The surface that the binder came to cover on human lysosomal thioesterase PPT2 was a patch of helices and adjoining loops, with a mix of aromatic, aliphatic, polar and charged side chains.

Target sequence: SYKPVIVVHGLFDSSYSFRHLLEYINETHPGTVVTVLDLFDGRESLRPLWEQVQGFREAVVPIMAKAPQGVHLICYSQGGLVCRALLSVMDDHNVDSFISLSSPQMGQYGDTDYLKWLFPTSMRSNLYRICYSPWGQEFSICNYWHDPHHDDLYLNASSFLALINGERDHPNATVWRKNFLRVGHLVLIGGPDDGVITPWQSSFFGFYDANETVLEMEEQLVYLRDSFGLKTLLARGAIVRCPMAGISHTAWHSNRTLYETCIEPWLS

Starting antibody Fv: VH: QVQLVQSGAEVKKPGSSVKVSCKASGGTFSDYAISWVRQAPGQGLEYLGWIIPIFGTANYNEKFKGRVTITADKSTSTAYMELSSLRSEDTAVYYCARDEGYDFWSGYFDYWGQGTMVTVSS VL: DVVMTQSPLSLPVTLGQPASISCRSSQSLVYRDGNTYLYWFQQRPGQSPRRLIYKVSNRDSGVPDRFSGSGSGTDFTLKISRVEAEDVGVYYCMQGTHYPYTFGQGTKLEIK

This is the structural model for those sequences.
Amino acid sequence: SYKPVIVVHGLFDSSYSFRHLLEYINETHPGTVVTVLDLFDGRESLRPLWEQVQGFREAVVPIMAKAPQGVHLICYSQGGLVCRALLSVMDDHNVDSFISLSSPQMGQYGDTDYLKWLFPTSMRSNLYRICYSPWGQEFSICNYWHDPHHDDLYLNASSFLALINGERDHPNATVWRKNFLRVGHLVLIGGPDDGVITPWQSSFFGFYDANETVLEMEEQLVYLRDSFGLKTLLARGAIVRCPMAGISHTAWHSNRTLYETCIEPWLS
Amino acid sequence: QVQLVQSGAEVKKPGSSVKVSCKASGGTFSDYAISWVRQAPGQGLEYLGWIIPIFGTANYNEKFKGRVTITADKSTSTAYMELSSLRSEDTAVYYCARDEGYDFWSGYFDYWGQGTMVTVSS
Amino acid sequence: DVVMTQSPLSLPVTLGQPASISCRSSQSLVYRDGNTYLYWFQQRPGQSPRRLIYKVSNRDSGVPDRFSGSGSGTDFTLKISRVEAEDVGVYYCMQGTHYPYTFGQGTKLEIK
């Protein structure tokens, strides 16, 4: 039988968004138990990411306990950051495949058009003034906002991303790295036509330098210092990179070719 | 260089309102938080609230909720604090202060206005 | 609200001698990101406050190196290694971890 699959959604999302993904899994891996967690739905997805991590942790514990042979995680967009933090804080997780579906793993520096009801349209260059404040850090988008032109502010103010990336000293960093390294495979999925994740290479742990030139994962300090285990995972052959063009941000979980190419092989 | 210039001293009767202005120059106005802090004679500093002018959204110390209104006019680079139902205890110097945004924590109150004395007497 | 308690409230000091000001908070100022949001301000007579120290121990640009901050959790200290005439004024600590932000009562430094 196949390992159970746990699905974690993204910003302003809900469990219904994954109905096509559920169909694909049922067709290729019949009998697989798939749980799409319906926590922090819609506007609740703006709550601080550490609150979300705690809530998702409570939900996954019984699922993992019922599956001693392991589980898989499929984590979409903002959900991929929740899942990575979850794998760091849980010393007893049994995740085999962590499938990161177009997630801003190194941060986000893109227009937030879907937040126009909350923030004005010129926010990219100005969002650091909001996000790098105590008030701003109470919103999830700000927990992984990464302005390459104010990296010093990011490093000092981020209450989430700079910590789980090991970019700022934290007493739990060594334990978090150890826990994260227990994962069997890290499957990175994303592409240039996503339209939301900026730069799209953030889904592969790439990100901008101060000139907005993208540095790939292997050029990042967090990789070179192996701050949370990326270098170790890559050396172990545990990182799978699966880029795909032609897919918009909202279509990653409803594209059959993407599923068959990038997801299906890892659902043992 | 950022400068914050406040309106002049005011003498008010109990029960009335006062509106203090804070005009910013030498930098971008609309993107920075403007905070209001007061200091009663011979006393310490007390935080009132803040506004980020580009959003127009203000946040208030709950102690003053219902009596304080903080606004901004982006076209004139001016923030305003209005305190209503004045009492003698509201006699204080009122300061505006700005967050430069260089560093999340180094930006708290890094530029201050000269202060506006508000005297409430019958 | 977080109560910030300073001691002493009055601090007469001889020129050239060290000064030390204590600040204690009613709650830990360590935020979940590991940072401690404790600030020190100086208010010279007749002037607006000026920020000296941010995040416990970091001096602002233009602040002399005779000023230093230290501490953790709930207990913090501002030290002046050698007091100069220009240091006269009132010193306030402030916490930025918990909303609303709150200040200590102030410590008046005087030359005796």
């Amino acid at each position: 039988s196949y390992k159970p699959v746990i699905v974690v959604h993204g910003l302003f999302d809900s469990s219904y968004s994954f109905r096509h993904l559920l169909e694909y899994i049922n067709e290729t891996h019949p009998g697989t138990v798939v749980t799409v967690l319906d926590l922090f739905d819609g506007r609740e997805s703006l709550r601080p990411l550490w609150e979300q991590v705690q809530g998702f942790r409570e939900a996954v514990v019984p699922i993992m306990a019922k599956a001693p042979q392991g589980v898989h995680l499929i984590c979409y967009s903002q959900g991929g950051l929740v899942c990575r933090a979850l794998l760091s804080v849980m010393d007893d997780h049994n995740v085999d495949s962590f499938i990161s579906l177009s997630s801003p793993q190194m941060g986000q520096y893109g227009d937030t058009d879907y937040l126009k009801w909350l923030f004005p349209t010129s926010m990219r260059s100005n969002l650091y003034r909001i996000c790098y404040s105590p008030w701003g850090q109470e919103f999830s988008i700000c927990n992984y906002w990464h302005d390459p032109h104010h990296d010093d502010l990011y490093l000092n103010a981020s209450s989430f991303l700079a910590l789980i990336n090991g970019e700022r000293d934290h007493p739990n960093a060594t334990v978090w790295r150890k826990n994260f390294l227990r994962v069997g495979h890290l499957v990175l999925i994303g592409g240039p036509d996503d339209g939301v994740i900026t730069p799209w290479q953030s889904s592969f742990f790439g990100f901008y330098d101060a000139n907005e030139t993208v540095l790939e994962m292997e050029e990042q300090l967090v990789y070179l210092r192996d701050s949370f285990g990326l270098k170790t995972l890559l050396a172990r052959g545990a990182i799978v990179r699966c880029p795909m063009a032609g897919i918009s941000h909202t279509a990653w979980h409803s594209n059959r070719t993407l599923y068959e190419t990038c997801i299906e092989p890892w659902l043992s | 260089q950022v400068q914050l210039v406040q309106s002049g001293a005011e003498v008010k009767k109990p029960g009335s309102s006062v509106k203090v202005s804070c005009k910013a120059s030498g930098g971008t106005f609309s993107d920075y938080a403007i905070s209001w802090v007061r200091q009663a004679p011979g006393q310490g500093l007390e935080y009132l609230g803040w506004i980020i002018p580009i959003f127009g959204t203000a946040n208030y110390n709950e102690k003053f909720k219902g009596r304080v209104t903080i606004t901004a006019d982006k076209s004139t680079s001016t923030a305003y604090m209005e305190l209503s139902s004045l009492r003698s205890e509201d006699t204080a110097v009122y300061y505006c202060a700005r967050d430069e945004g260089y560093d999340f924590w180094s930006g708290y109150f890094d530029y201050w206005g000269q202060g506006t004395m508000v005297t409430v007497s019958s | 609200d977080v109560v910030m308690t300073q001691s002493p409230l009055s601090l007469p000091v001889t020129l050239g001698q060290p000064a030390s000001i204590s600040c204690r908070s009613s709650q830990s100022l360590v935020y979940r990101d590991g940072n401690t949001y404790l600030y020190w301000f100086q208010q010279r007579p007749g002037q607006s406050p000026r920020r000296l120290i941010y995040k416990v121990s970091n001096r602002d640009s233009g602040v002399p190196d005779r000023f230093s901050g230290s501490g953790s959790g709930t207990d913090f200290t501002l030290k002046i290694s050698r007091v100069e005439a220009e240091d006269v004024g009132v010193y306030y600590c402030m916490q930025g971890t918990h909303y609303p932000y709150t200040f200590g009562q102030g410590t008046k430094l005087e030359i005796k």

Every structure and every effect on binding described here came from computation, not experiment. Binder residues are marked HC (heavy chain) or LC (light chain) and numbered sequentially along each chain, and unmarked residues belong to PPT2. The starting design, which could not be placed reliably on the target, served as the first lead.

## Trial 1

With HC W50Y + LC R32S + LC T97R + LC Y99W applied, predicted binding remained as poor as at the start. These substitutions in CDR-H2, L1 and L3 swapped aromatic rings and moved a positive charge between loops. No dependable pose emerged, and they were dropped.

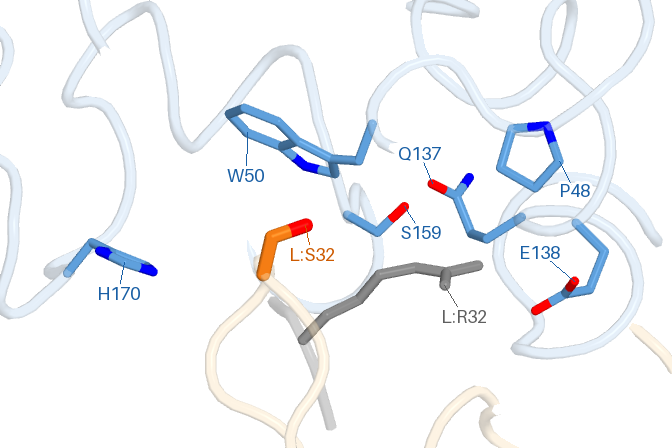
LC R32S, with the old side chain gray and the new one orange, beside target Pro48, Trp50, Gln137, Glu138, Ser159 and His170 in blue. Each close-up shows one of several predicted models, with close polar atoms joined by dashes; some don't hold up in repeat predictions, and the text doesn't count them.

## Trial 2

In the modelled complex, LC Y99K was an affinity-neutral change. Replacing a CDR-L3 ring with a flexible, positively charged side chain left the binder's placement uncertain, so the starting design remained the current lead.

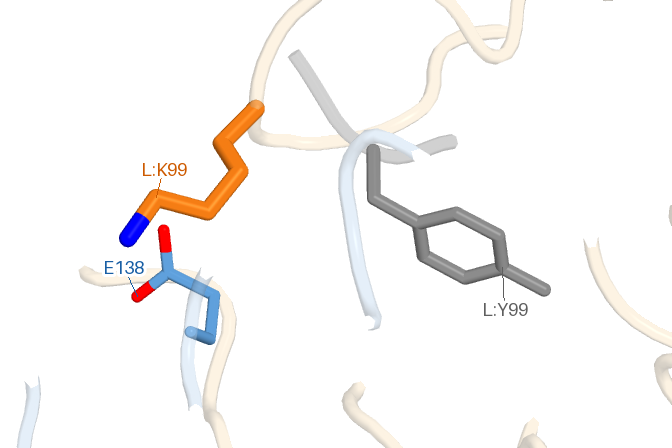
LC Y99K with target Glu138.

## Trial 3

The predicted affinity of HC N59K + HC D99G + HC Y102F + HC D103S seemed as low as the current lead's. The set added a lysine to CDR-H2 and removed two acids and a phenolic hydroxyl from CDR-H3. It yielded no trustworthy contacts and was set aside.

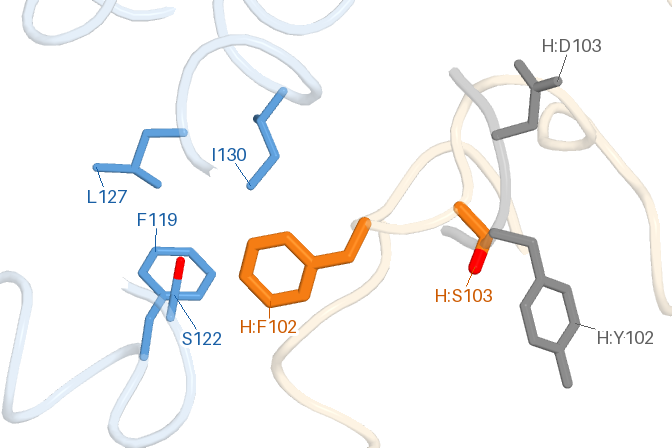
HC Y102F + HC D103S with target Phe119, Ser122, Leu127 and Ile130, the old binder overlaid on the new pose.

## Trial 4

With HC W50Y + HC T57I + LC Y99R, the binder was expected to hold the target just as weakly. A smaller ring and an aliphatic side chain in CDR-H2, together with an arginine in CDR-L3, did not settle the pose. The current lead stood.

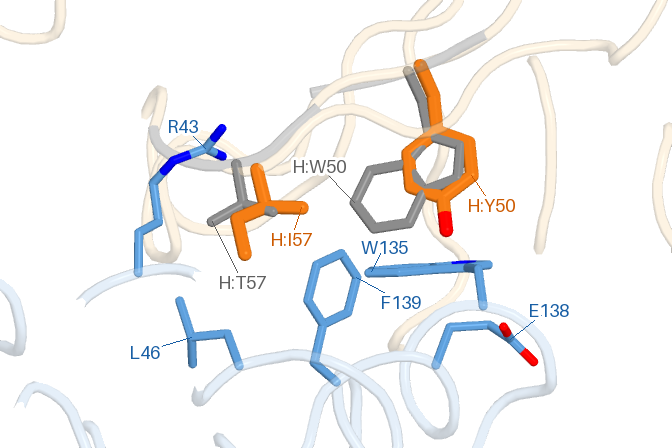
HC W50Y + HC T57I with target Arg43, Leu46, Trp135, Glu138 and Phe139, the old binder overlaid on the new pose.

## Trial 5

The HC W50Y + HC F55W + HC Y108S variant looked, by prediction, neither better nor worse than the current lead. Redistributing aromatic bulk in CDR-H2 and H3 again gave no interface to interpret, and nothing was kept.

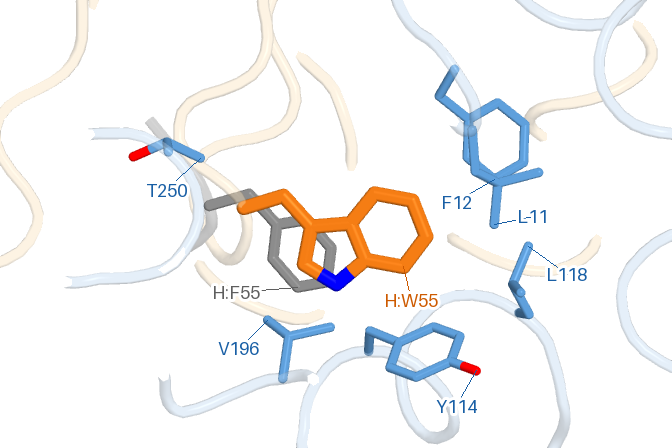
HC F55W with target Leu11, Phe12, Tyr114, Leu118, Val196 and Thr250, the old binder overlaid on the new pose.

## Trial 6

The binder was altered by HC N59K + HC D99G + HC Y102F + HC D103S + LC Y99R. Its predicted grip tightened, and it became the current lead.

Only LC Y99R separated this variant from trial 3, yet that substitution had brought no gain in trial 4's combination. The arginine therefore appeared to need some of these HC substitutions. Their shared shift toward positive charge may have suited acidic target residues, but the pose was still too uncertain to tell.

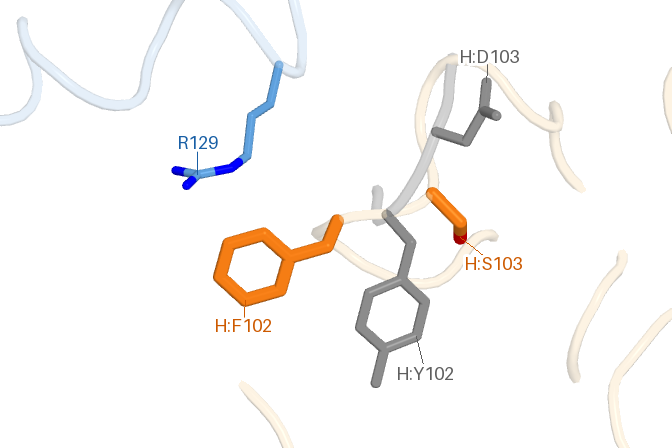
HC Y102F + HC D103S with target Arg129, the old binder overlaid on the new pose.

## Trial 7

With HC I54V + HC F104Y + LC Y37V applied, predicted binding was reduced. Both valines shortened side chains, and the tyrosine added a hydroxyl to a nonpolar ring. Neither design had a reliable pose, so contacts could not explain the loss. All three were discarded.

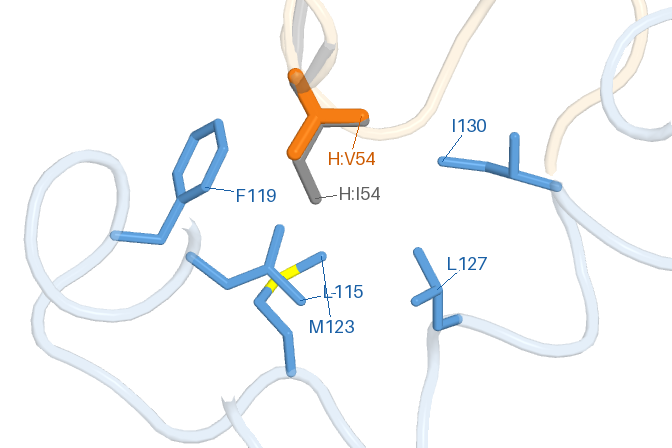
HC I54V with target Leu115, Phe119, Met123, Leu127 and Ile130.

## Trial 8

HC E100P was computed to be roughly affinity-neutral. Whereas the CDR-H3 glutamate had no assignable partner, HC Pro100 rested against Trp135. Proline rings often stack well on aromatic faces, but this contact brought no clear gain, and the current lead was retained.

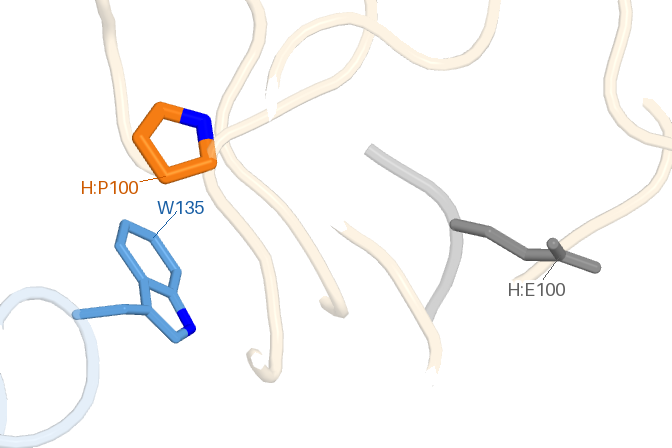
HC E100P with target Trp135, the old binder overlaid on the new pose.

## Trial 9

For HC T57I + HC E100P, predicted affinity was far higher than the current lead's, and both substitutions were carried forward.

In place of an uncertain interface, HC Ile57 in CDR-H2 lay against Leu46, while HC Pro100 again met Trp135. Comparison with trial 8 tied the gain to the isoleucine, at least with the proline present. Isoleucine keeps threonine's branching but is larger and wholly nonpolar, which plausibly suited a leucine partner. Context mattered, since HC T57I had not rescued trial 4.

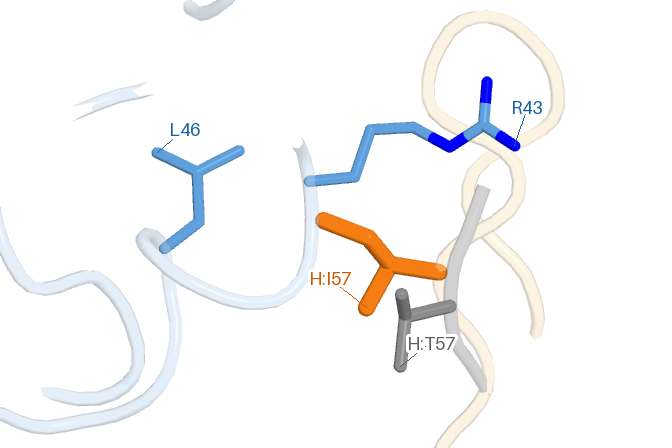
HC T57I with target Arg43 and Leu46, the old binder overlaid on the new pose.

## Trial 10

With HC I54M + HC F104D + HC S106E + LC G96A, the binder was predicted to hold the target far more firmly, and it became the current lead.

HC Ile54 had only grazed Trp117, whereas HC Met54 hydrogen-bonded through its backbone to Arg43. HC Phe104 had leaned on Arg129 and Ile130, but the aspartate had no lasting partner. HC position 106 made no consistent contact in either form, and LC position 96 still just brushed Pro134.

Elsewhere, HC Trp105 gained packing against Ile130 and a hydrogen bond to the Arg129 backbone, perhaps using space the phenylalanine had vacated. The HC Ala58 backbone bonded to Arg47, HC Lys59 no longer sat near that arginine's like charge, and LC Arg99 lost its packing against Glu138. The benefit may have come from this wider resettling, and no single substitution could be credited.

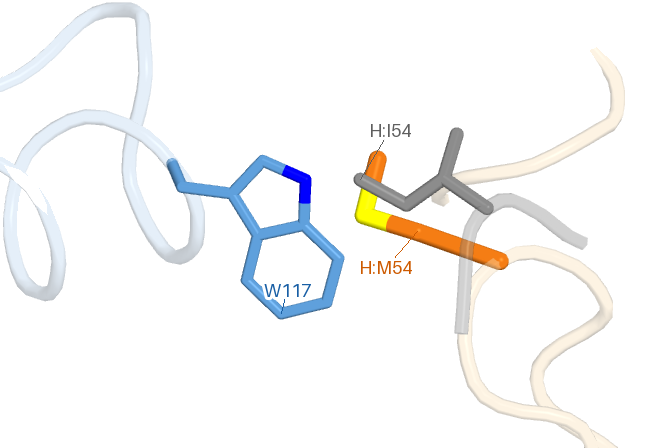
HC I54M with target Trp117.

## Trial 11

The HC F102I + LC Y37W + LC R99M variant looked like a worse binder than the current lead in the predictions, and was dropped.

HC Phe102 had spanned Phe119 and Phe139, while isoleucine reached only Phe119. LC Arg99 had formed a salt bridge with Glu138 and a hydrogen bond to the Pro134 backbone, while uncharged methionine merely skimmed Glu138. LC Trp37 added Ser133 to the tyrosine's contact with Pro134. HC Ala33 and HC Trp50 also lost contact with Trp135, and HC Met54 traded its Arg43 bond for nonpolar packing. The missing polar interactions were a plausible cause, though not an isolated one.

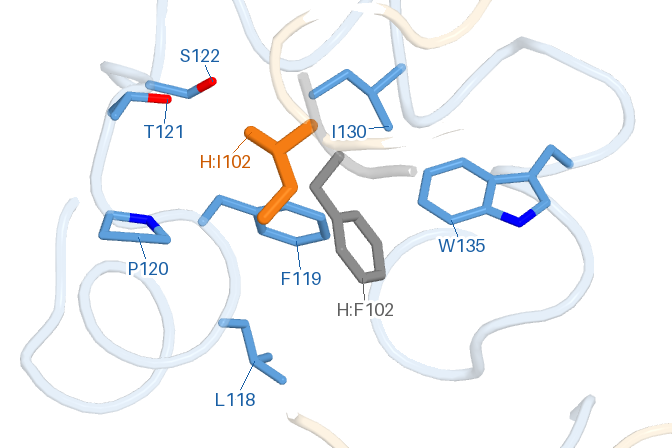
HC F102I with target Leu118, Phe119, Pro120, Thr121, Ser122, Ile130 and Trp135.

## Trial 12

The binder was altered by HC F102N + LC R99Y. Its modelled grip loosened, and the current lead stayed.

HC Asn102 hydrogen-bonded to Thr121 and touched Ile130, giving up Phe119 and Phe139. LC Tyr99, the original residue, kept none of the arginine's interactions. As in trial 11, new contacts apparently could not offset losing the ring and the charge together, though the share of each remained unknown.

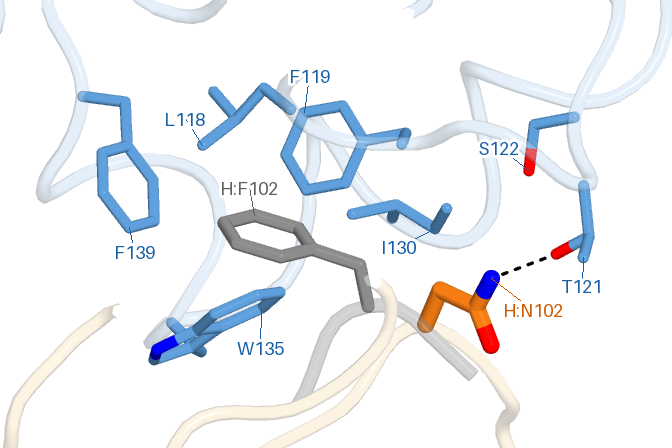
HC F102N with target Leu118, Phe119, Thr121, Ser122, Ile130, Trp135 and Phe139.

## Trial 13

With HC W105Y + HC E106W + HC G107E applied, binding was predicted to weaken, so the set was rejected.

HC Tyr105 kept the tryptophan's packing against Arg129, Ile130 and Trp135 and added Ser133, but lost the hydrogen bond to the Arg129 backbone. HC positions 106 and 107 had no stable target contact before or after. Nearby, HC Phe55 and HC Phe102 both lost Phe139, while HC Gly101 and HC Phe102 engaged Trp135.

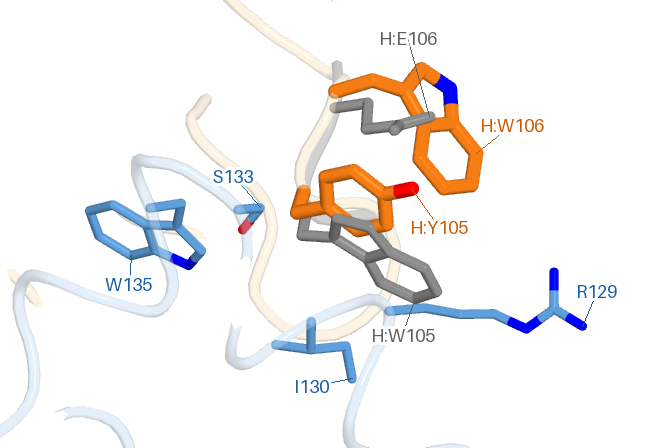
HC W105Y + HC E106W with target Arg129, Ile130, Ser133 and Trp135.

## Trial 14

In the computed complex, HC W105Y + HC E106W was about affinity-neutral, and it was not adopted.

HC Tyr105 made the same exchange of contacts as in trial 13, and HC Trp106 again found no steady partner. That implicated HC G107E in the earlier loss. Since this position did not steadily touch PPT2, glycine may have permitted a CDR-H3 shape that glutamate disturbed.

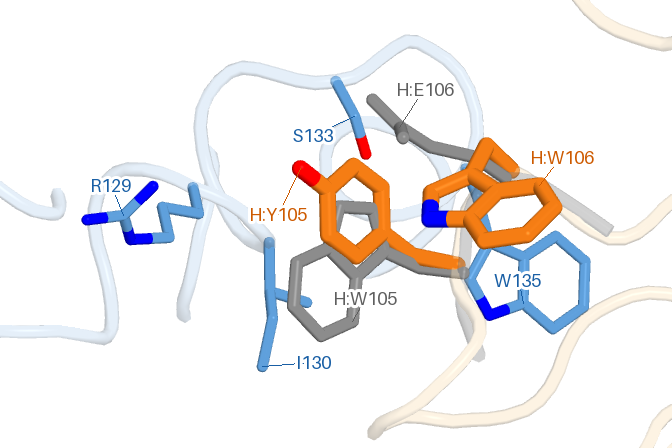
HC W105Y + HC E106W beside target Arg129, Ile130, Ser133 and Trp135.

## What the predictions favored

The best design came from trial 10, combined the substitutions of trials 6, 9 and 10, and was predicted to bind far better than the start, with a confidently modelled interface.

Final sequence: VH: QVQLVQSGAEVKKPGSSVKVSCKASGGTFSDYAISWVRQAPGQGLEYLGWIIPMFGIAKYNEKFKGRVTITADKSTSTAYMELSSLRSEDTAVYYCARGPGFSDWEGYFDYWGQGTMVTVSS VL: DVVMTQSPLSLPVTLGQPASISCRSSQSLVYRDGNTYLYWFQQRPGQSPRRLIYKVSNRDSGVPDRFSGSGSGTDFTLKISRVEAEDVGVYYCMQATHRPYTFGQGTKLEIK

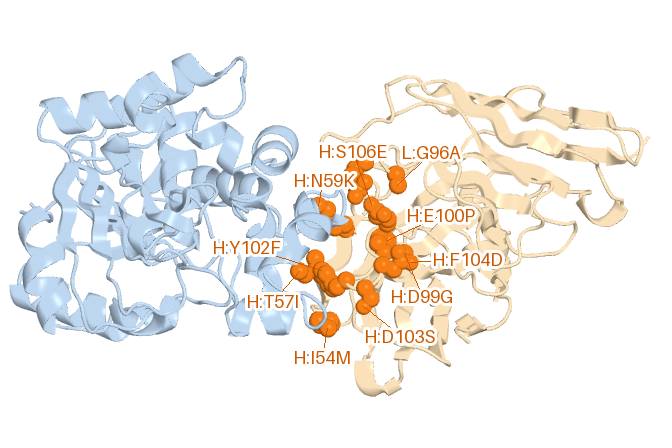
The whole final complex, with the target pale blue, the binder pale orange and side chains that differ from the start as orange spheres.

The predictions favored nonpolar cover around Trp135 and Phe139. HC Ala33, HC Trp50, HC Ile52, HC Pro100 and HC Trp105 surrounded Trp135, with tyrosine tolerated at HC 105. Phenylalanines at HC 55 and HC 102 reached Phe139 and its hydrophobic neighbors, and LC Tyr31 and LC Tyr37 covered Pro134. The clearest support for a single side chain was for isoleucine at HC 57, against Leu46.

Beside this core, the favored design met target acids with positive charges: LC Arg99 paired with Glu138, and HC Lys59 with Glu51 and Glu138. Arg43 and Arg47 took hydrogen bonds with the CDR-H2 backbone. Positive charge was unlikely to suit every site, since HC Lys74 remained near Arg43 and LC Arg32 near Arg168.

The predictions argued against giving up the HC 102 ring together with the LC 99 arginine, and against glutamate in place of HC Gly107. They also favored judging substitutions in combination, because LC Y99R and HC T57I paid off only once other positions had changed.